# Shaping a nanobody against a DUF4314 protein

The target is a DUF4314 domain-containing protein from Planctomycetaceae, possibly represented here by a single domain.

Target sequence: MAGKTLTKLTAGTKVRVKDGTPLPEFPDTDCGGWTGEIMEHIGKKSSPRYVLQWDDNTVAQFDEEYIAQCEEKKLFHLMACFEAEELEVAE

Starting nanobody (VHH): QVQLQESGGGLVQAGGSLRLSCKASGILLSDYYTTWYRQAPGKERELVALIATSGRTATVDSVKGRFTISRDNVQNTVYLEMNNLKPEDTAVYYCNAQPFFPEYDYWGQGTQVTVSS

Here is the predicted structure of the unmutated complex.
Amino acid sequence: MAGKTLTKLTAGTKVRVKDGTPLPEFPDTDCGGWTGEIMEHIGKKSSPRYVLQWDDNTVAQFDEEYIAQCEEKKLFHLMACFEAEELEVAE
Amino acid sequence: QVQLQESGGGLVQAGGSLRLSCKASGILLSDYYTTWYRQAPGKERELVALIATSGRTATVDSVKGRFTISRDNVQNTVYLEMNNLKPEDTAVYYCNAQPFFPEYDYWGQGTQVTVSS
């Protein structure tokens, strides 16, 4: 099976969001190809979710509307949370 | 019962430094994402820096390299070390603590930072 053998993503690992992945809490936004690095994981070992910090190139694409929407939802625009299956290691 | 108390603000000349403190009671800051926000007169509040439960940090571009966030778990205090201050850094600075998924949050009352040119 082509895919991934990512069992765990350690802090500092650079990652890219897989194509076709909706942004959490923003279902109309496809964040496929967005890049960042792992800050930490949360949740249980059997169902881990990863908080990643967006890199500068990704943050530079955000407009004022997106940042304002994050603030309204009490979300951090500098980061987002994904499951391992939604991410791939980037170089 | 939960209280966040900011301190360390004041008047400083451009190029100067200040260290803000956010001391918590009623919660352990190591269990939360602790964030510094700032709000200048007539502007919306903006995120400045945060420290995750793991101790990893994130900082907005406008203060990167000048501001450093840190946490002292023994003192249950989060700090914002501000160097090379500029007049545009003038604002009320607020400490916030919340889980990553924002079901609730706690705010301090704010501390004024004024940077004279």

The site spans target strands bearing Glu37, Met39, Glu40, Val51 and Met79 to Cys81, a loop from Lys74 to Leu78, and the helical residues Asp56 and Glu71. Numbering is sequential along each chain, with no antibody scheme, and residues below belong to the nanobody unless assigned to the target.

Every structure and outcome here is computed, and none rests on a binding measurement. Each candidate is compared with the parent, the best design so far, and its mutations carry forward only if it comes out ahead.

## Threonine 35 to serine, phenylalanine 100 to leucine

Thr35 in CDR1 only grazes target Phe76, while Phe100 in CDR3 rests against target Val51, Phe76, Met79, Ala80 and Cys81. The candidate comes out far behind in the prediction, with no reliable placement on the target. Leucine may cover this largely nonpolar patch less well than a ring, though the two mutations cannot be separated.

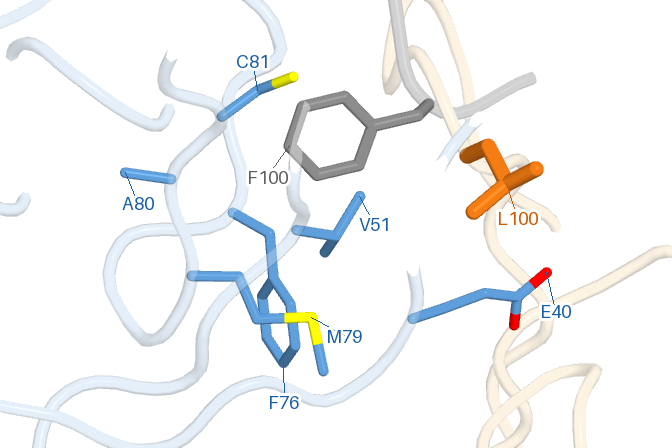
Phenylalanine 100 to leucine beside target Val51, Phe76 and Met79, with the old side chain gray, the new one orange and target residues blue. Throughout, dashed lines are the polar contacts of just the one model drawn; only those that persist from model to model count as bonds in the text.

## Serine 54 to alanine, arginine 56 to serine, alanine 58 to glycine

In CDR2, Ser54 hydrogen-bonds to target Glu40, and Arg56 lies against target Ala11 and Met39, bonding to the latter's backbone. Ala58 skims target Gln53, Leu78 and Met79. The prediction puts this candidate far behind and yields no dependable complex. Trimming all three side chains probably removes too much of the loop's contact surface.

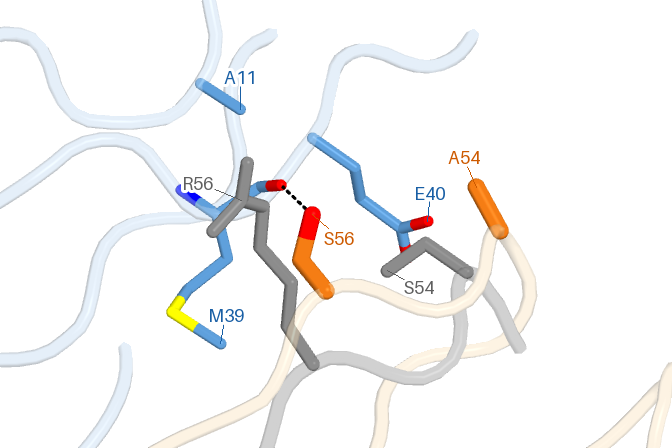
Arginine 56 to serine and serine 54 to alanine, with target Ala11, Met39 and Glu40.

## Glutamine 98 to arginine, proline 102 to alanine

In CDR3, Gln98 hydrogen-bonds to the backbone of target Lys74 and touches target Phe76. Pro102 sits against target Lys74 and Leu75. This candidate comes out ahead in the prediction and becomes the parent.

Arg98 forms a salt bridge with target Glu71 while lying along target Lys74 and Phe76, and Ala102 still touches that lysine. Framework Tyr37 also gains a hydrogen bond to target Glu71. Arginine's reach and positive charge plausibly explain the gain, although replacing the rigid proline may contribute.

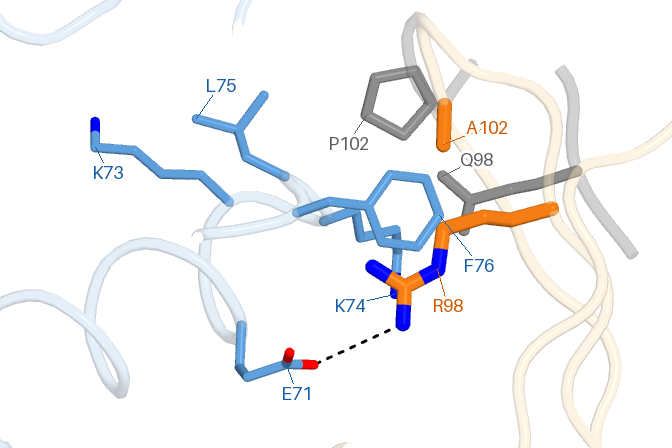
Glutamine 98 to arginine and proline 102 to alanine, with target Glu71, Lys74, Leu75 and Phe76.

## Arginine 56 to glutamate, arginine 98 to valine, tyrosine 104 to glutamate

Arg56 contacts target Ala11 and Met39, Arg98 pairs with target Glu71, and Tyr104 in CDR3 brushes target Lys74. The result falls far behind in the prediction, without a convincing binding mode. Removing two positive charges and adding two negative ones likely suits this glutamate-rich site poorly.

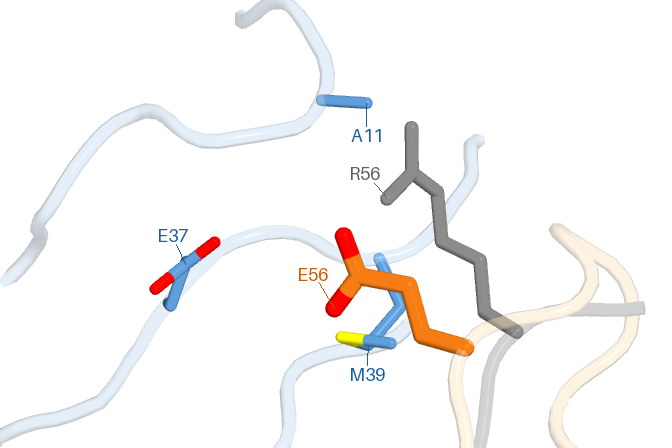
Arginine 56 to glutamate near target Ala11, Glu37 and Met39.

## Tyrosine 33 to tryptophan, phenylalanine 100 to leucine, tyrosine 104 to proline

Tyr33 in CDR1 hydrogen-bonds to target Glu40 and leans on target Phe76 and Met79. Phe100 covers the patch around target Val51, and Tyr104 hardly reaches target Lys74. This combination lands far behind in the prediction, its position unresolved. Reshaping two central rings may spoil the fit, and proline could distort CDR3.

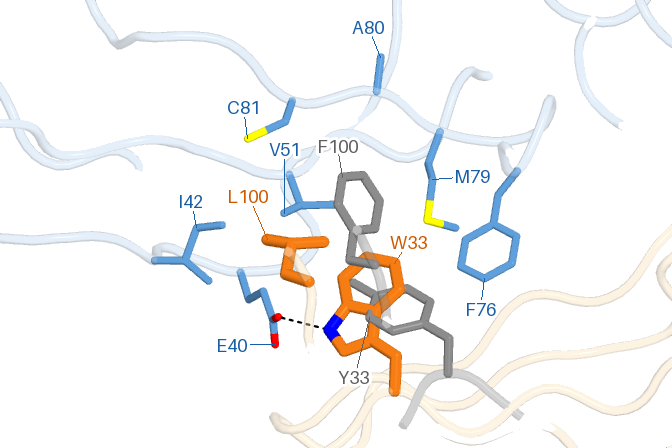
Tyrosine 33 to tryptophan and phenylalanine 100 to leucine, with target Glu40, Val51, Phe76 and Met79.

## Leucine 50 to threonine, tyrosine 104 to histidine, aspartate 105 to valine

Leu50 in CDR2 presses against target Phe76 and Met79. In CDR3, Tyr104 grazes target Lys74 and Asp105 forms a salt bridge with it. In the prediction the candidate ends far behind and finds no trustworthy fit. Threonine offers less nonpolar surface and valine cannot pair with a charge, so either loss could matter.

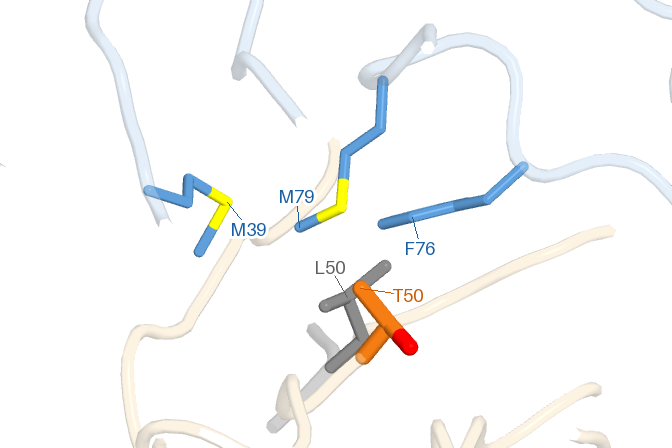
Leucine 50 to threonine beside target Met39, Phe76 and Met79.

## Alanine 52 to leucine, serine 54 to tyrosine

Ala52 in CDR2 lightly touches target Met39 and Glu40, and Ser54 bonds to that glutamate through both backbone and side chain. The pair comes out far behind in the prediction, with no credible complex. Larger side chains probably crowd a loop that runs close to the target strand.

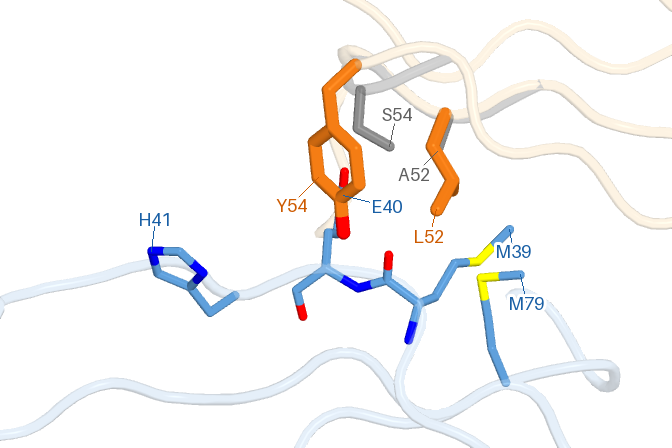
Serine 54 to tyrosine and alanine 52 to leucine, overlaid on the parent's pose near target Met39, Glu40 and His41.

## Tyrosine 33 to histidine, alanine 58 to leucine

Tyr33 spans target Glu40, Phe76 and Met79, while Ala58 rests on target Gln53. The prediction leaves this candidate far behind and cannot place it securely. Histidine may be too short to reproduce tyrosine's contacts, or leucine too bulky for position 58.

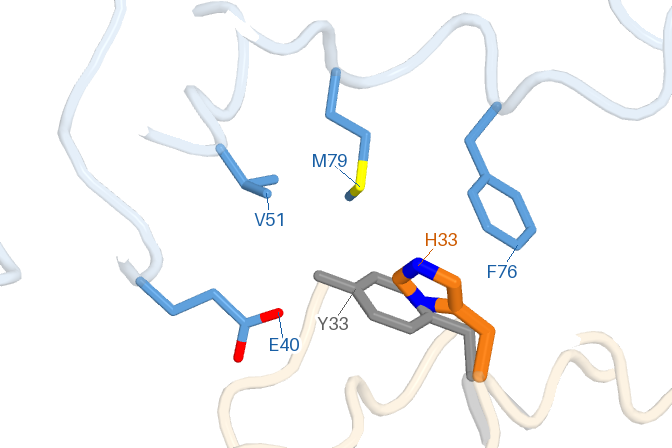
Tyrosine 33 to histidine, superimposed on the parent's pose beside target Glu40, Phe76 and Met79.

## Serine 54 to methionine, arginine 98 to tyrosine

Ser54 hydrogen-bonds to target Glu40, and Arg98 pairs with target Glu71. This candidate trails far behind the parent in the prediction, with its orientation uncertain. Tyrosine cannot supply the salt bridge, and methionine may need more room than position 54 offers.

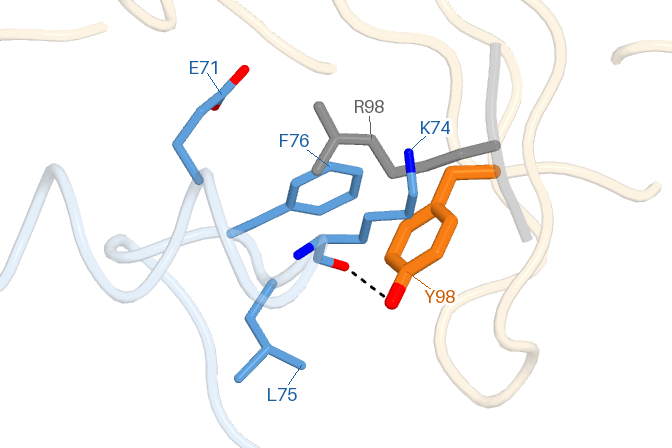
Arginine 98 to tyrosine near target Glu71, Lys74 and Phe76.

## Alanine 102 to glutamine, glutamate 103 to tryptophan, aspartate 105 to lysine

All three CDR3 residues border target Lys74: Ala102 rests against it, Glu103 skims it and Asp105 pairs with its charge. The candidate comes out far behind in the prediction, and no clear binding mode emerges. Placing a lysine opposite a lysine plausibly turns attraction into repulsion, and the bulkier neighbours may add strain.

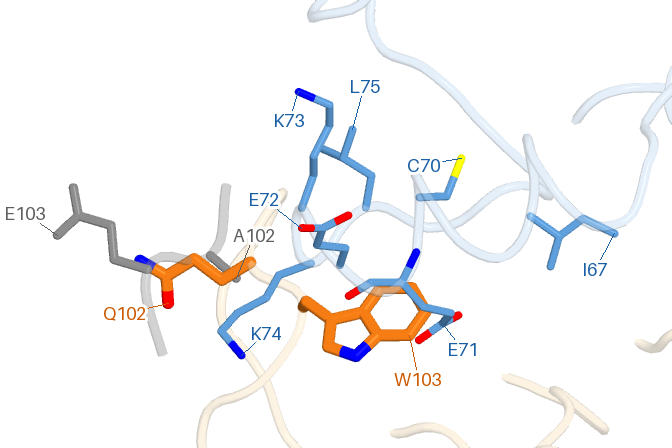
Glutamate 103 to tryptophan and alanine 102 to glutamine, overlaid on the parent's pose near target Glu71, Lys74 and Leu75.

## Tyrosine 33 to glutamate, leucine 50 to alanine

Tyr33 and Leu50 both cover target Phe76 and Met79, and Tyr33 also bonds to target Glu40. These mutations put the design far behind in the prediction, without a reliable fit. Likely causes are the loss of nonpolar cover and a new negative charge beside the target glutamate.

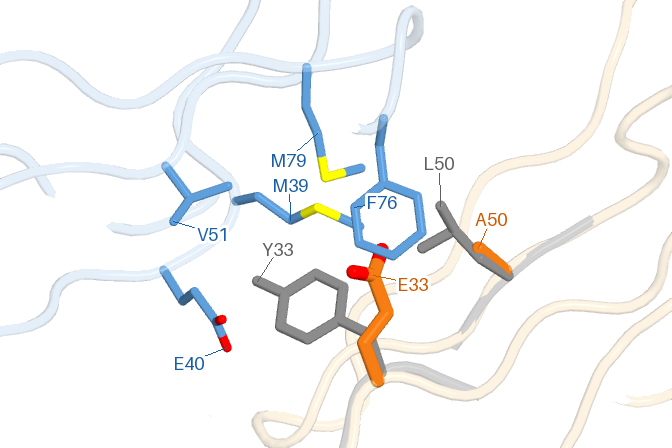
Tyrosine 33 to glutamate and leucine 50 to alanine, set onto the parent's pose with target Glu40, Phe76 and Met79.

## Alanine 52 to valine, alanine 58 to asparagine, aspartate 105 to arginine

Ala52 just reaches target Met39 and Glu40, Ala58 touches target Gln53, and Asp105 pairs with target Lys74. The prediction places the candidate far behind and leaves its interface undefined. Charge reversal at position 105 is a plausible cause, as is crowding where the alanines sit.

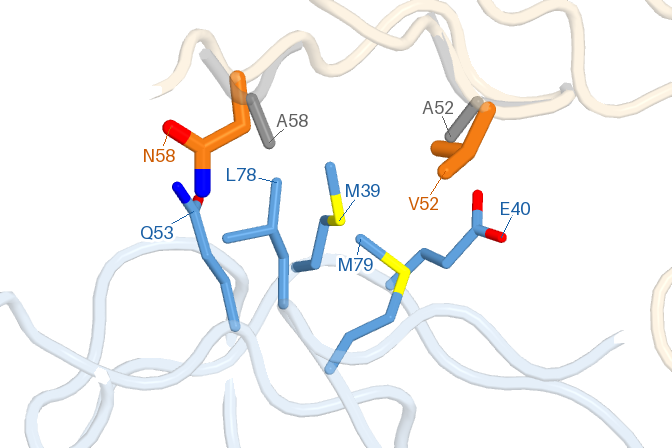
Alanine 58 to asparagine and alanine 52 to valine, overlaid on the parent's pose near target Met39, Glu40 and Gln53.

## Threonine 35 to serine, threonine 53 to valine, serine 54 to glycine

Thr35 makes only glancing contact with target Phe76, while Thr53 and Ser54 in CDR2 both hydrogen-bond to target Glu40. The prediction puts this candidate ahead, so all three mutations pass into the new parent.

Ser35 now sits against target Phe76. Val53 hardly touches target Glu40, but Gly54 keeps the backbone bond to it. Arg56 trades its bond to the backbone of target Met39 for a salt bridge with target Glu37, and Phe100 loses contact with target Phe76. Glycine may let CDR2 settle more favorably, though no mutation can be credited alone. A design can thus advance while giving up hydrogen bonds.

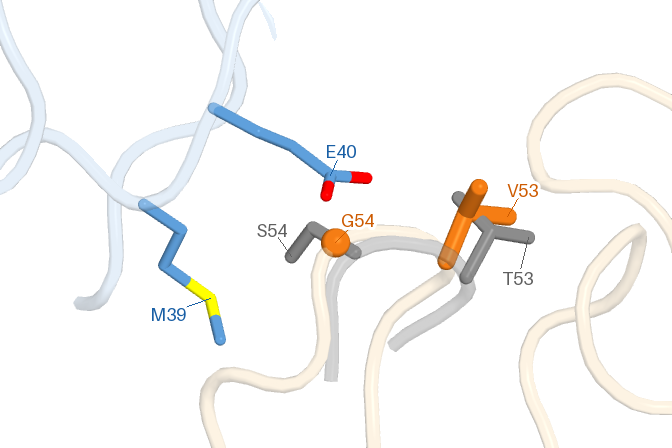
Serine 54 to glycine and threonine 53 to valine beside target Met39 and Glu40.

## Valine 53 to methionine, glycine 54 to phenylalanine, arginine 56 to isoleucine

Val53 brushes target Glu40, the Gly54 backbone bonds to it, and Arg56 pairs with target Glu37. This set falls far behind in the prediction, with no dependable placement. Isoleucine cannot keep the salt bridge, and phenylalanine may crowd position 54, as suspected for tyrosine and methionine.

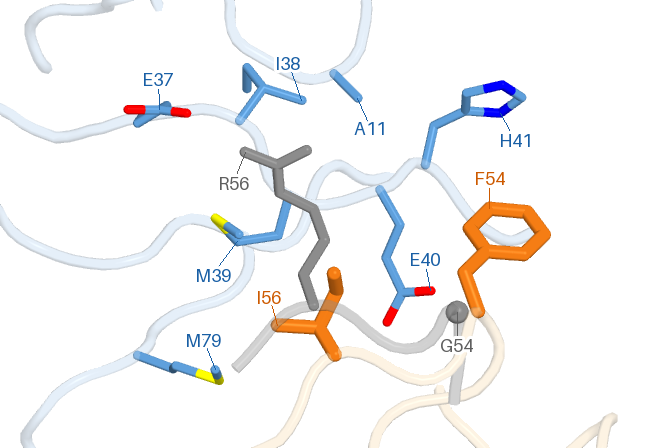
Arginine 56 to isoleucine and glycine 54 to phenylalanine, with target Glu37, Met39 and Glu40.

## Tyrosine 33 to lysine, arginine 98 to asparagine, phenylalanine 101 to methionine

Tyr33 contacts target Glu40, Phe76 and Met79, and Arg98 engages target Glu71, Lys74 and Phe76. Phe101 in CDR3 lies against target Ile42, Arg49 and Cys81. The candidate comes out far behind in the prediction, lacking a convincing complex. Any attraction between lysine and target Glu40 apparently fails to offset losing two rings and the arginine.

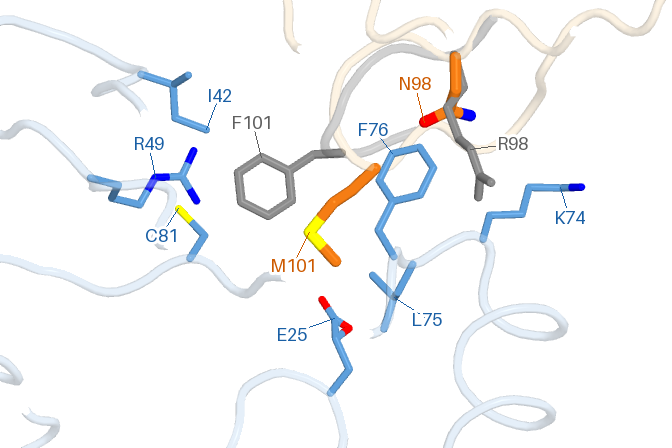
Phenylalanine 101 to methionine and arginine 98 to asparagine, superimposed on the parent's pose with target Ile42, Arg49, Lys74 and Phe76.

## Arginine 56 to asparagine, alanine 58 to tyrosine

Arg56 pairs with target Glu37 and lies along target Ala11 and Met39, while Ala58 touches target Gln53 and Leu78. In the prediction this pair lands far behind.

Asn56 bonds to the backbone of target Met39 but lacks arginine's salt bridge and packing. Tyr58 touches only target Leu78. In the framework, Leu47 loses that same leucine and Lys64 loses its salt bridge with target Asp56, suggesting that the tyrosine pushes this edge of the nanobody away.

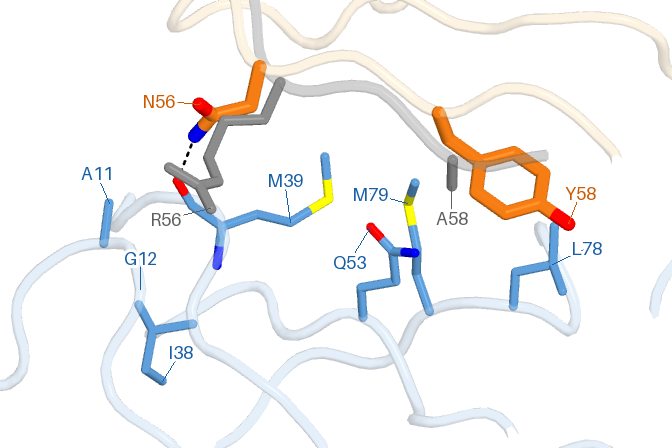
Arginine 56 to asparagine and alanine 58 to tyrosine, with target Met39, Gln53 and Leu78.

## Tyrosine 33 to phenylalanine, valine 53 to serine, arginine 98 to glutamine

Tyr33 hydrogen-bonds to target Glu40, Val53 grazes it, and Arg98 pairs with target Glu71. The prediction has this candidate far behind.

Phe33 keeps the ring contacts and adds target Val51, but loses the bond to target Glu40, while Ser53 gains one. Gln98 still bonds to the backbone of target Lys74, yet target Glu71 loses both the salt bridge and its bond from Tyr37. Ser35 and Leu47 leave target Phe76 as Phe100 regains it. The polar links from positions 33 and 98 seem to be worth more than one from position 53.

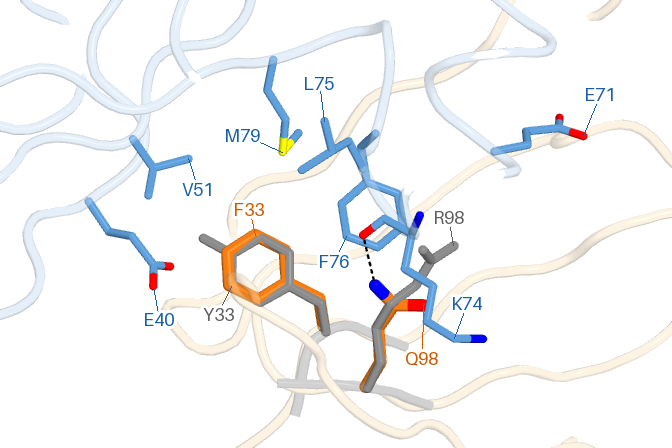
Tyrosine 33 to phenylalanine and arginine 98 to glutamine, with target Glu40, Glu71, Lys74 and Phe76.

## Phenylalanine 100 to tryptophan, glutamate 103 to isoleucine, aspartate 105 to glutamate

Phe100 covers target Val51, Met79, Ala80 and Cys81. Glu103 skims target Lys74, and Asp105 pairs with it. The candidate ends far behind in the prediction, with no secure orientation. Positions 100 and 105 keep their chemical character but grow, so size may matter there, although losing the charge at 103 could also contribute.

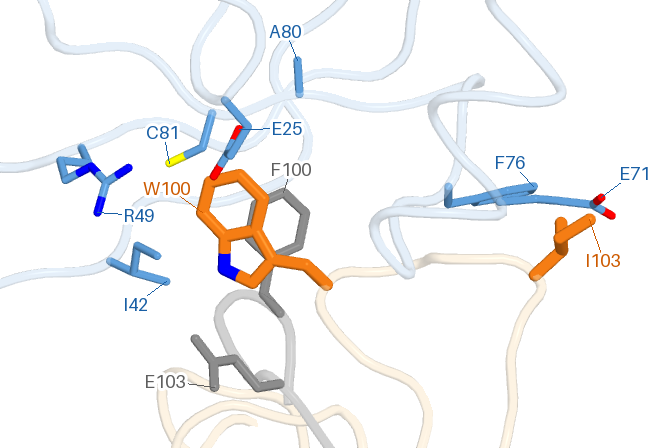
Phenylalanine 100 to tryptophan and glutamate 103 to isoleucine, with target Phe76, Ala80 and Cys81.

## Serine 35 to threonine, glycine 54 to alanine, phenylalanine 101 to valine

Ser35 touches target Phe76, Gly54 bonds to target Glu40, and Phe101 rests on target Ile42, Arg49 and Cys81. This candidate comes out far behind in the prediction.

Val101 makes no lasting contact, whereas Ala54 keeps the backbone bond and leans on the glutamate. Thr35 only grazes target Phe76, which Phe100 touches again, and Arg98 loses its bond to the backbone of target Lys74. Valine's short reach is the likeliest cause, though it is not tested alone.

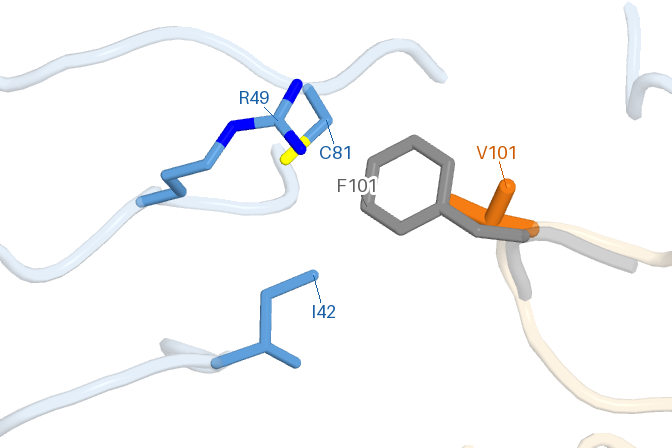
Phenylalanine 101 to valine beside target Ile42, Arg49 and Cys81.

## The resulting design

The best design combines threonine 35 to serine, threonine 53 to valine, serine 54 to glycine, glutamine 98 to arginine and proline 102 to alanine. It comes out far ahead of the starting nanobody in the prediction, with a confidently modelled interface.

Final sequence: QVQLQESGGGLVQAGGSLRLSCKASGILLSDYYTSWYRQAPGKERELVALIAVGGRTATVDSVKGRFTISRDNVQNTVYLEMNNLKPEDTAVYYCNARPFFAEYDYWGQGTQVTVSS

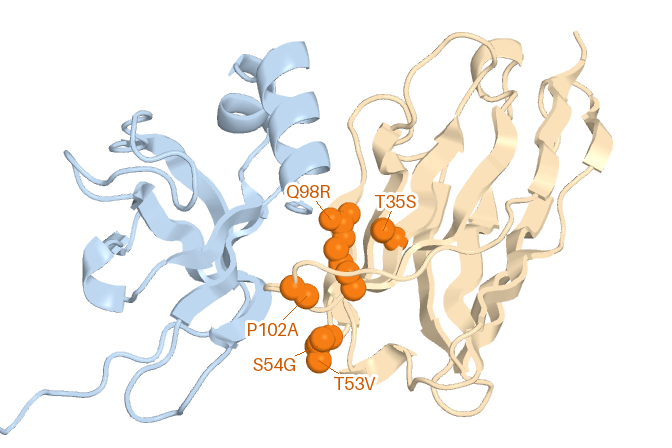
The whole final complex, with the target pale blue, the nanobody pale orange and side chains that differ from the start as orange spheres.

## What this target wants from a binder

The predictions favor an aromatic and nonpolar center. Tyr33 and Leu50 cover target Phe76 and Met79, with the tyrosine also bonding to target Glu40, while Ser35 and Leu47 add contact with target Phe76. Phe100 fits the patch around target Val51 and Ala80, and Phe101 reaches target Ile42, Arg49 and Cys81.

Around that center, they favor complementary charges: Arg98, supported by Tyr37, for target Glu71, Arg56 for target Glu37, Lys64 for target Asp56, and Asp105 for target Lys74. Where CDR2 approaches the target, they favor small residues at 52, 54 and 58, with the backbone at 54 bonding to target Glu40. A hydrogen bond from position 53 appears dispensable.

The predictions argue against adding bulk at those small positions, removing or reversing the paired charges, and resizing the central rings. Because every candidate carries several mutations, these preferences are inferences from combinations, and any gain in affinity remains a prediction.